Engineer: A leucine on one helix of the target, a protoglobin from Bradyrhizobium, sits ringed by side chains of our starting nanobody.

The target sequence is: MSPDWNAIRLDLLGVDEAMRATLREMRPFFARVLPDILARFYDKVRQYDPSCGIPGEDAMQDAIRMQLQHWNLIGGGEFGLAYISSIARFCELNQRAGVAPQWYIGCRLMFVADQLIRAVETEVQVPDGVTAAQAARDKKAEMVKAIAKANMLDTEYMVAHCLGANREARNDSVTDAGDRFRASITLLMNASSEPERSGRAVA

The nanobody sequence is: QVQLVESGGGLVQAGGSLRLSCAASGFTVNIYIIYWYRQAPGKEREWVAAIASLFGLIEYADSVKGRFTISRDNAKNTVYLQMNSLKPEDTAVYYCYVEKGREYWGQGTQVTVSA

This is the structural model for those sequences.
């Protein structure tokens, strides 16, 4: 029997029950902050490339709703078939729309992760009192770790799906697309300590 | 040109076994999530099992867990459903399914489990 690679990935990332519980606790936080974060992402996409086939307002709202549903699955702490189906569906829709993976995977994930982390800093208050303040800081650190782990898992699965599907699509030469995308992810990881420019985001 | 062709159905007595095959063309079974569904007469189509090889995930519906095993053969671009300890309640038309830009279904293969 082949190894349960999904379980192995979750173990390697340290997605244990405590982390899953943290994600479940964060579900209301995600629901509260993500609508604005996603709307601002699409505003940046329109700003950088107003002619790139950006969907109309209704299609944009549907894309936001789909991503909110995806983050609700993440907030369930269960990274099984429903989660993986959501990844595959999102990738297929963007591919059908002609959106390059650099935009719907790399730029979107970079922006969302950064904005969620900033939202933890501004939305979770640190009370007076030494003990209570430390507990709040520890909670904020756990929330940031949860965001980072969820973003890494999303990235792994989206890249894996998009490399495979992109190689089959033949509309673009399928030579180094995956290598270029992995190089972009490497740049994202390095740029976490420096300002990141938002590139040609189109989804 | 995406096609899914199921085979291996038939009549079997309760407690018996069958192995269904889903031969795929126009896409690679190792990359896409392949689902098995079934539909009994007068009932809605229900999910049975899925293999997401690229993500290292195999899942089963509770009603078949422990009795059915999904697997693949990449060289033949084929997904299998090994069905053991069959019950009359497993009687249905079995379909394989993939989403690749749109929904693709096979024609189905009939499985009949007699008491």
């Amino acid at each position: 029997m082949s190894p349960d690679w999904n379980a192995i990935r979750l173990d390697l990332l340290g997605v244990d029950e405590a982390m899953r519980a943290t994600l479940r606790e964060m579900r209301p936080f995600f629901a509260r902050v993500l609508p604005d974060i996603l709307a601002r992402f699409y505003d940046k996409v329109r700003q950088y490339d107003p002619s790139c086939g950006i969907p109309g307002e209704d299609a944009m709202q549907d894309a936001i709703r789909m991503q909110l549903q995806h983050w609700n699955l993440i907030g369930g702490g269960e990274f099984g078939l429903a989660y993986i189906s959501s990844i595959a569906r999102f990738c297929e829709l963007n591919q059908r729309a002609g959106v390059a993976p650099q935009w719907y995977i790399g730029c979107r994930l970079m922006f969302v992760a950064d904005q969620l982390i900033r939202a933890v800093e501004t939305e979770v208050q640190v009370p007076d009192g030494v003990t209570a303040a430390q507990a709040a800081r520890d909670k904020k650190a756990e929330m940031v770790k949860a965001i980072a782990k969820a973003n890494m898992l999303d990235t792994e699965y989206m890249v894996a799906h998009c490399l495979g599907a992109n190689r089959e699509a033949r509309n673009d030469s399928v030579t180094d697309a995956g290598d270029r995308f992995r190089a972009s992810i490497t740049l994202l990881m390095n740029a976490s300590s420096e300002p990141e420019r938002s590139g040609r985001a189109v989804a | 040109q995406v096609q899914l062709v199921e085979s291996g159905g038939g009549l079997v007595q309760a407690g018996g076994s069958l192995r269904l095959s889903c031969a795929a063309s126009g896409f690679t079974v190792n990359i896409y999530i392949i689902y098995w569904y079934r539909q009994a007469p007068g009932k809605e189509r229900e999910w049975v099992a899925a293999i997401a090889s690229l993500f290292g995930l195999i899942e089963y519906a509770d009603s078949v867990k422990g009795r059915f095993t999904i697997s693949r053969d990449n060289a033949k671009n084929t997904v299998y459903l090994q069905m053991n300890s069959l019950k009359p309640e497993d009687t249905a038309v079995y379909y394989c399914y993939v989403e690749k830009g749109r929904e693709y279904w096979g024609q189905g293969t009939q499985v009949t489990v007699s008491a």

How do they fit together?

Analyst: The structures are computed, not measured, and so is every verdict on whether a substitution helps, harms or leaves binding alone. Numbering is sequential along each chain, not an antibody scheme.

That leucine is the target's Leu81, surrounded by the binder's Tyr35, Trp47, Ala50, Leu57 and Glu59. The site is mostly helical, with a hydrophobic stretch around Ile84 and Tyr157 and charged residues including Arg89, Glu92 and Glu168.

Engineer: What does Y32R, in CDR1, do?

Analyst: It comes out ahead in the prediction and becomes the running best. The binder's Tyr32 only grazes the target, whereas arginine forms salt bridges with the target's Glu92 and Glu168. A positive charge between two carboxylates plausibly explains the gain. The binder's Ile31 also gains contact with Glu168, while its Thr28 loses one hydrogen bond there.

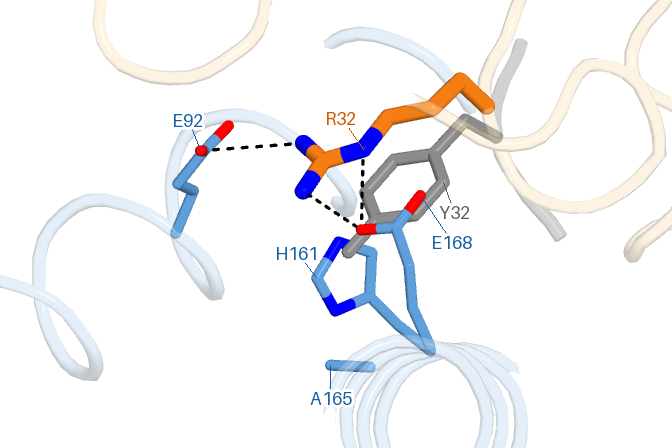
Y32R near the target's Glu92 and Glu168, with the old side chain gray, the new one orange and target residues blue. The close-ups each come from a single predicted structure, whose polar contacts are dashed; a bond that most other predictions lack is treated as absent in the text.

Engineer: And G56L, in CDR2?

Analyst: Predicted binding is reduced. Leucine rests against the target's Trp5, but gives up glycine's backbone hydrogen bond with the target's Asn6. Glycine may allow a loop shape that larger residues resist.

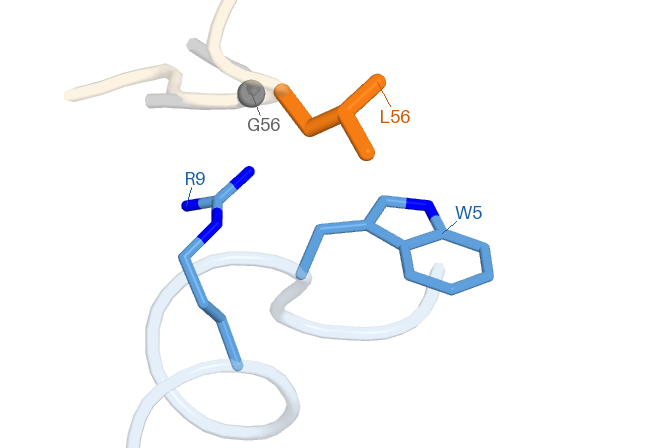
G56L with the target's Trp5 and Arg9.

Engineer: What about F55L, next door?

Analyst: That candidate is expected to be a much weaker binder. Phe55 lies against the target's Ile84, Tyr157 and His161, and its backbone hydrogen-bonds to Arg9. With leucine, no reliable binding arrangement emerges, so the cause is unclear.

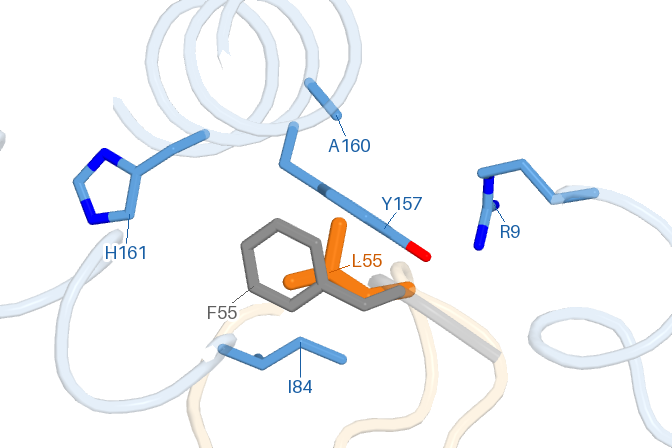
F55L overlaid on the earlier pose, near the target's Ile84, Tyr157 and His161.

Engineer: How does T28S+R32Y fare in CDR1?

Analyst: It comes out behind the running best. Ser28 keeps the backbone hydrogen bond to the target's Glu168, and the binder's Leu54 gains contact with the target's His161. Tyr32, however, offers a hydrogen bond to the target's Glu92 in place of the salt bridges. Lost charge pairing is a likely cause, though the substitutions aren't separated here.

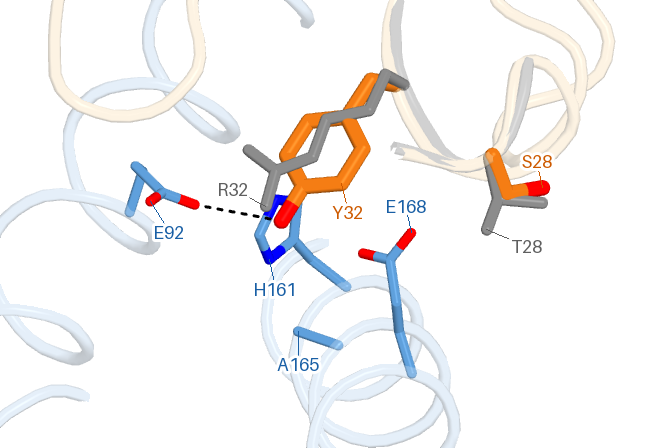
T28S+R32Y near the target's Glu92 and Glu168, with the old binder overlaid on the new pose.

Engineer: And I33Y+F55N, spanning CDR1 and CDR2?

Analyst: Predicted binding is sharply reduced, and the complex cannot be modelled with confidence. Both original residues touch the target's Ile84. A bulky tyrosine or a polar asparagine could suit that hydrophobic surface poorly, but neither can be singled out.

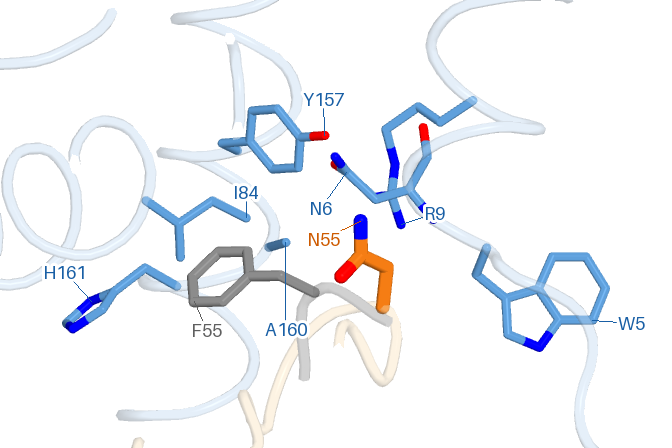
The F55N substitution overlaid on the earlier pose, near the target's Ile84 and Tyr157.

Engineer: What happens with L57M, in CDR2?

Analyst: It is expected to be a weaker binder. Methionine reaches the same target residues as leucine: Asn6, Gly80, Leu81 and Ile84. Elsewhere, the binder's Glu59 loses its hydrogen bond to the Leu81 backbone, and its Glu99 loses packing against the target's Arg89. Branched leucine may hold the surroundings in place better.

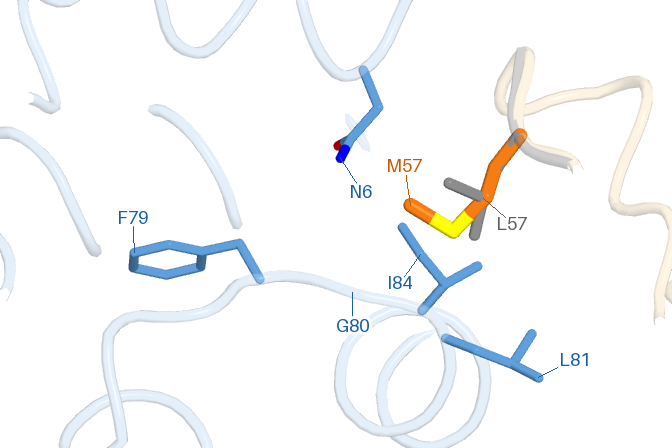
L57M with the target's Asn6, Gly80, Leu81 and Ile84.

Engineer: How about N30Y+R32Y, in CDR1?

Analyst: That pair comes out far behind in the prediction. Position 30 makes no lasting target contact with either side chain. Tyr32 lies against the target's Glu168 and hydrogen-bonds to it, and the binder's Thr28 regains its bond there, but the salt bridges disappear. Their loss probably contributes, though Tyr30 may carry its own cost.

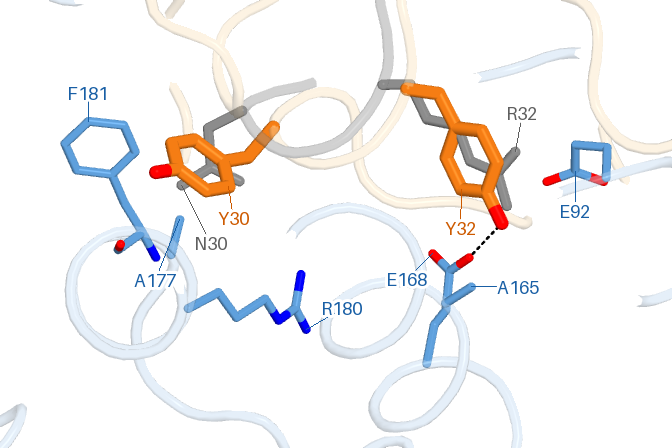
N30Y+R32Y with target residues including Glu92, Glu168 and Arg180.

Engineer: What does I33V do in the same loop?

Analyst: Predicted binding is greatly reduced, with no dependable placement of the nanobody. Ile33 sits against the target's Ile84, and valine is just one carbon smaller. Since the candidate containing Tyr33 also falls behind, this spot may need isoleucine's particular shape.

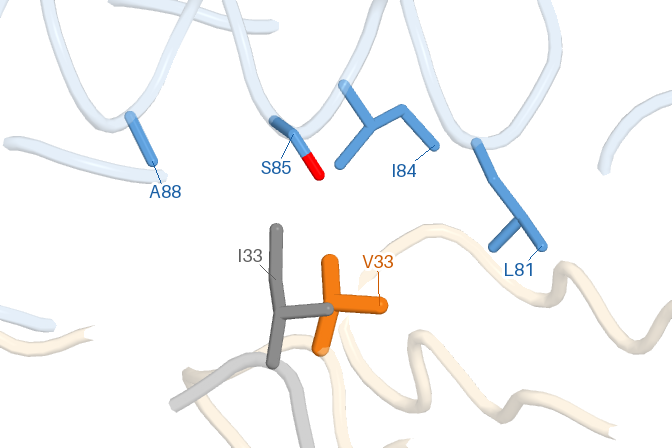
I33V with the target's Leu81, Ile84, Ser85 and Ala88.

Engineer: And T28H+F55A, across CDR1 and CDR2?

Analyst: Predicted binding is improved, and both substitutions join Arg32 in the running best. His28 keeps the backbone bond to the target's Glu168 and adds packing against Glu168 and Asn171. Ala55 retains the target's Arg9, Ile84 and Tyr157 as partners and adds a backbone hydrogen bond with Asn6. Contact with the target's His161 passes to the binder's Leu54.

Alanine may let the loop settle closer, but neither substitution can take sole credit. Given the leucine result, smaller is not simply better at 55.

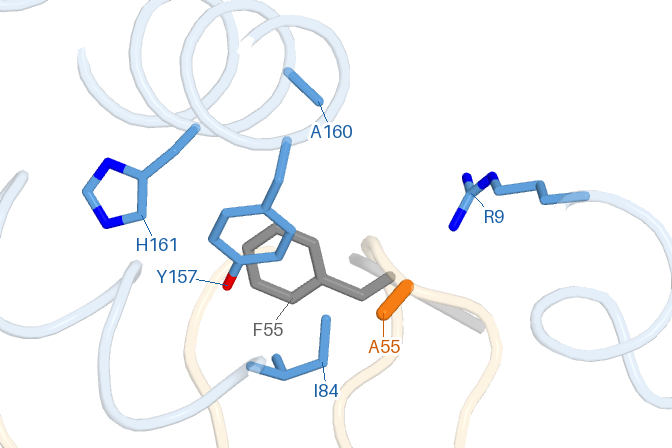
The F55A substitution with the target's Arg9, Ile84, Tyr157 and His161.

Engineer: What about E99M, in CDR3?

Analyst: This candidate is expected to be a much stronger binder and becomes the running best. Glu99 forms a salt bridge with the target's Arg89. Methionine instead lies along the target's Arg89, Glu92 and Leu93, while the binder's Glu103 takes up the salt bridge. The design seems to gain nonpolar packing without sacrificing a charge pair, and removing an acid near Glu92 may also help.

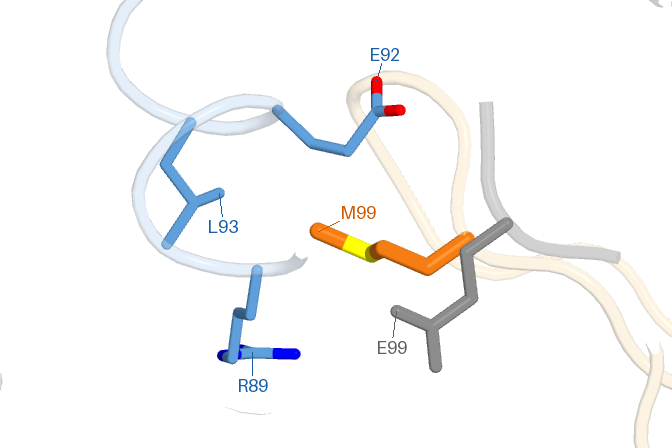
E99M with the target's Arg89, Glu92 and Leu93.

Engineer: How does G56R+Y104L, in CDR2 and CDR3, compare?

Analyst: It comes out well behind. Gly56 now only brushes the target's Pro3 through Asn6, while arginine leans on Trp5. Position 104 has no consistent contact either way. The binder's Leu54 loses the target's Ala160 and His161, and its Ala55 loses Ile84. As with Leu56, a side chain here may disturb the loop, though Leu104 could contribute.

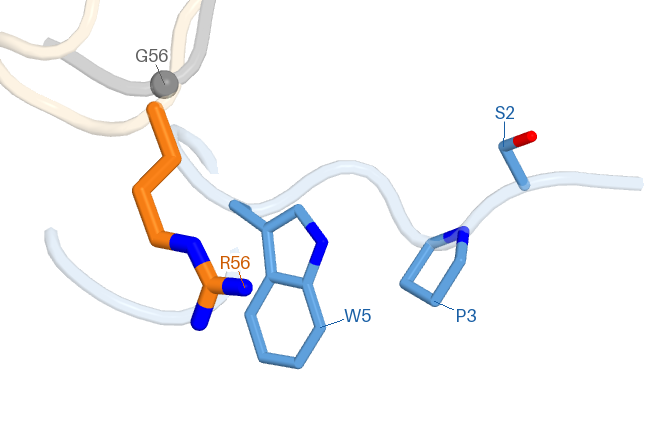
The G56R substitution with the target's Ser2, Pro3 and Trp5.

Engineer: And R32Y by itself?

Analyst: Predicted binding is greatly reduced. Tyrosine hydrogen-bonds to the target's Glu92 and touches Glu92 and His161, but cannot replace the salt bridges to Glu92 and Glu168. With nothing else changed, this supports the inference that the acidic patch favors a positive charge.

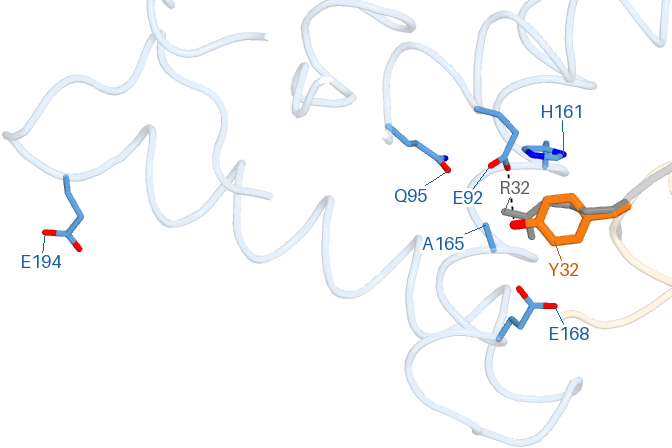
R32Y with the target's Glu92, His161 and Glu168.

Engineer: What does E59L do, in CDR2?

Analyst: It is expected to be a far weaker binder, with no trustworthy model of the complex. Glu59 both touches the target's Leu81 and hydrogen-bonds to its backbone. Leucine's side chain cannot make that bond, which may be an important anchor.

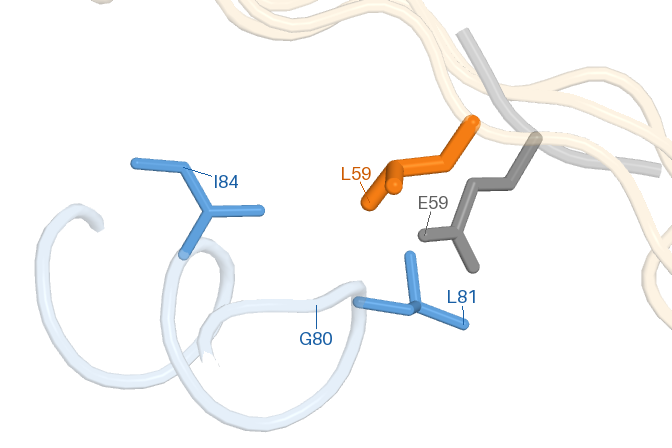
E59L with the target's Gly80, Leu81 and Ile84.

Engineer: How about S53Y, also in CDR2?

Analyst: It falls far behind in the prediction. Ser53 has no stable target contact, and tyrosine reaches the target's Arg180. But the nanobody shifts, pulling its Leu54 off the target's His161 and its Ala55 off Ile84 and Tyr157. The ring apparently finds room at its neighbors' expense.

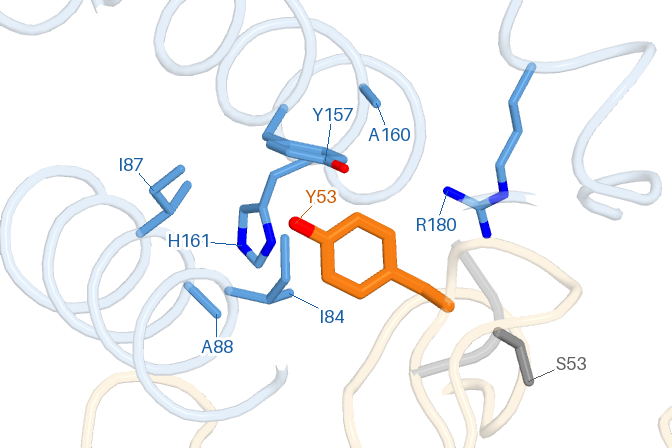
S53Y near the target's Tyr157, His161 and Arg180, with the old binder overlaid on the new pose.

Engineer: And F27N, in CDR1?

Analyst: Predicted binding is sharply reduced, and the nanobody's position becomes uncertain. Phe27 only skims the target's Glu168, so contacts don't explain this. Its ring may support the loop's own shape.

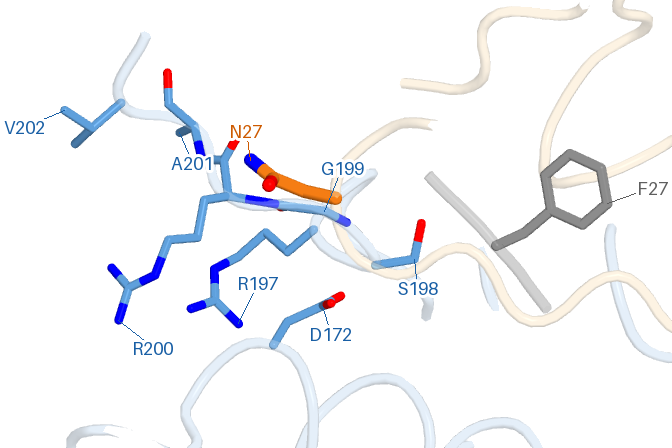
F27N overlaid on the earlier pose, with target residues including Asp172 and Arg200.

Engineer: Which design is best overall?

Analyst: The one carrying T28H+Y32R+F55A+E99M. It is expected to be a much stronger binder than the start, with a confidently modelled interface.

Its sequence is: QVQLVESGGGLVQAGGSLRLSCAASGFHVNIRIIYWYRQAPGKEREWVAAIASLAGLIEYADSVKGRFTISRDNAKNTVYLQMNSLKPEDTAVYYCYVMKGREYWGQGTQVTVSA

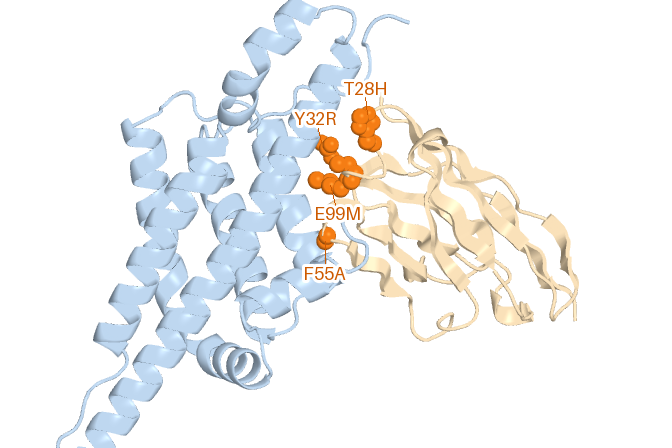
The whole final complex, with the target pale blue, the binder pale orange and side chains that differ from the start as orange spheres.

Engineer: So what does this target want from a binder?

Analyst: The predictions favor a positive side chain at binder position 32, between the target's Glu92 and Glu168. They favor a flexible nonpolar one at 99, along the target's Arg89 and Leu93, with the binder's Glu103 pairing with Arg89.

Around the target's Leu81 and Ile84, they favor keeping the binder's hydrophobic Ile33 and Leu57 and its hydrogen-bonding Glu59. Its Tyr35, Trp47 and Ala50 also line that patch, though no candidate varies them. The binder's Leu54 covers the target's Tyr157, Ala160 and His161, and its His28 and Ala55 are favored as a pair.

The predictions argue against bulk at binder positions 53 and 56, leucine at 55, asparagine at 27 and even conservative swaps at 33 and 57. A new contact tends not to pay when it displaces established ones.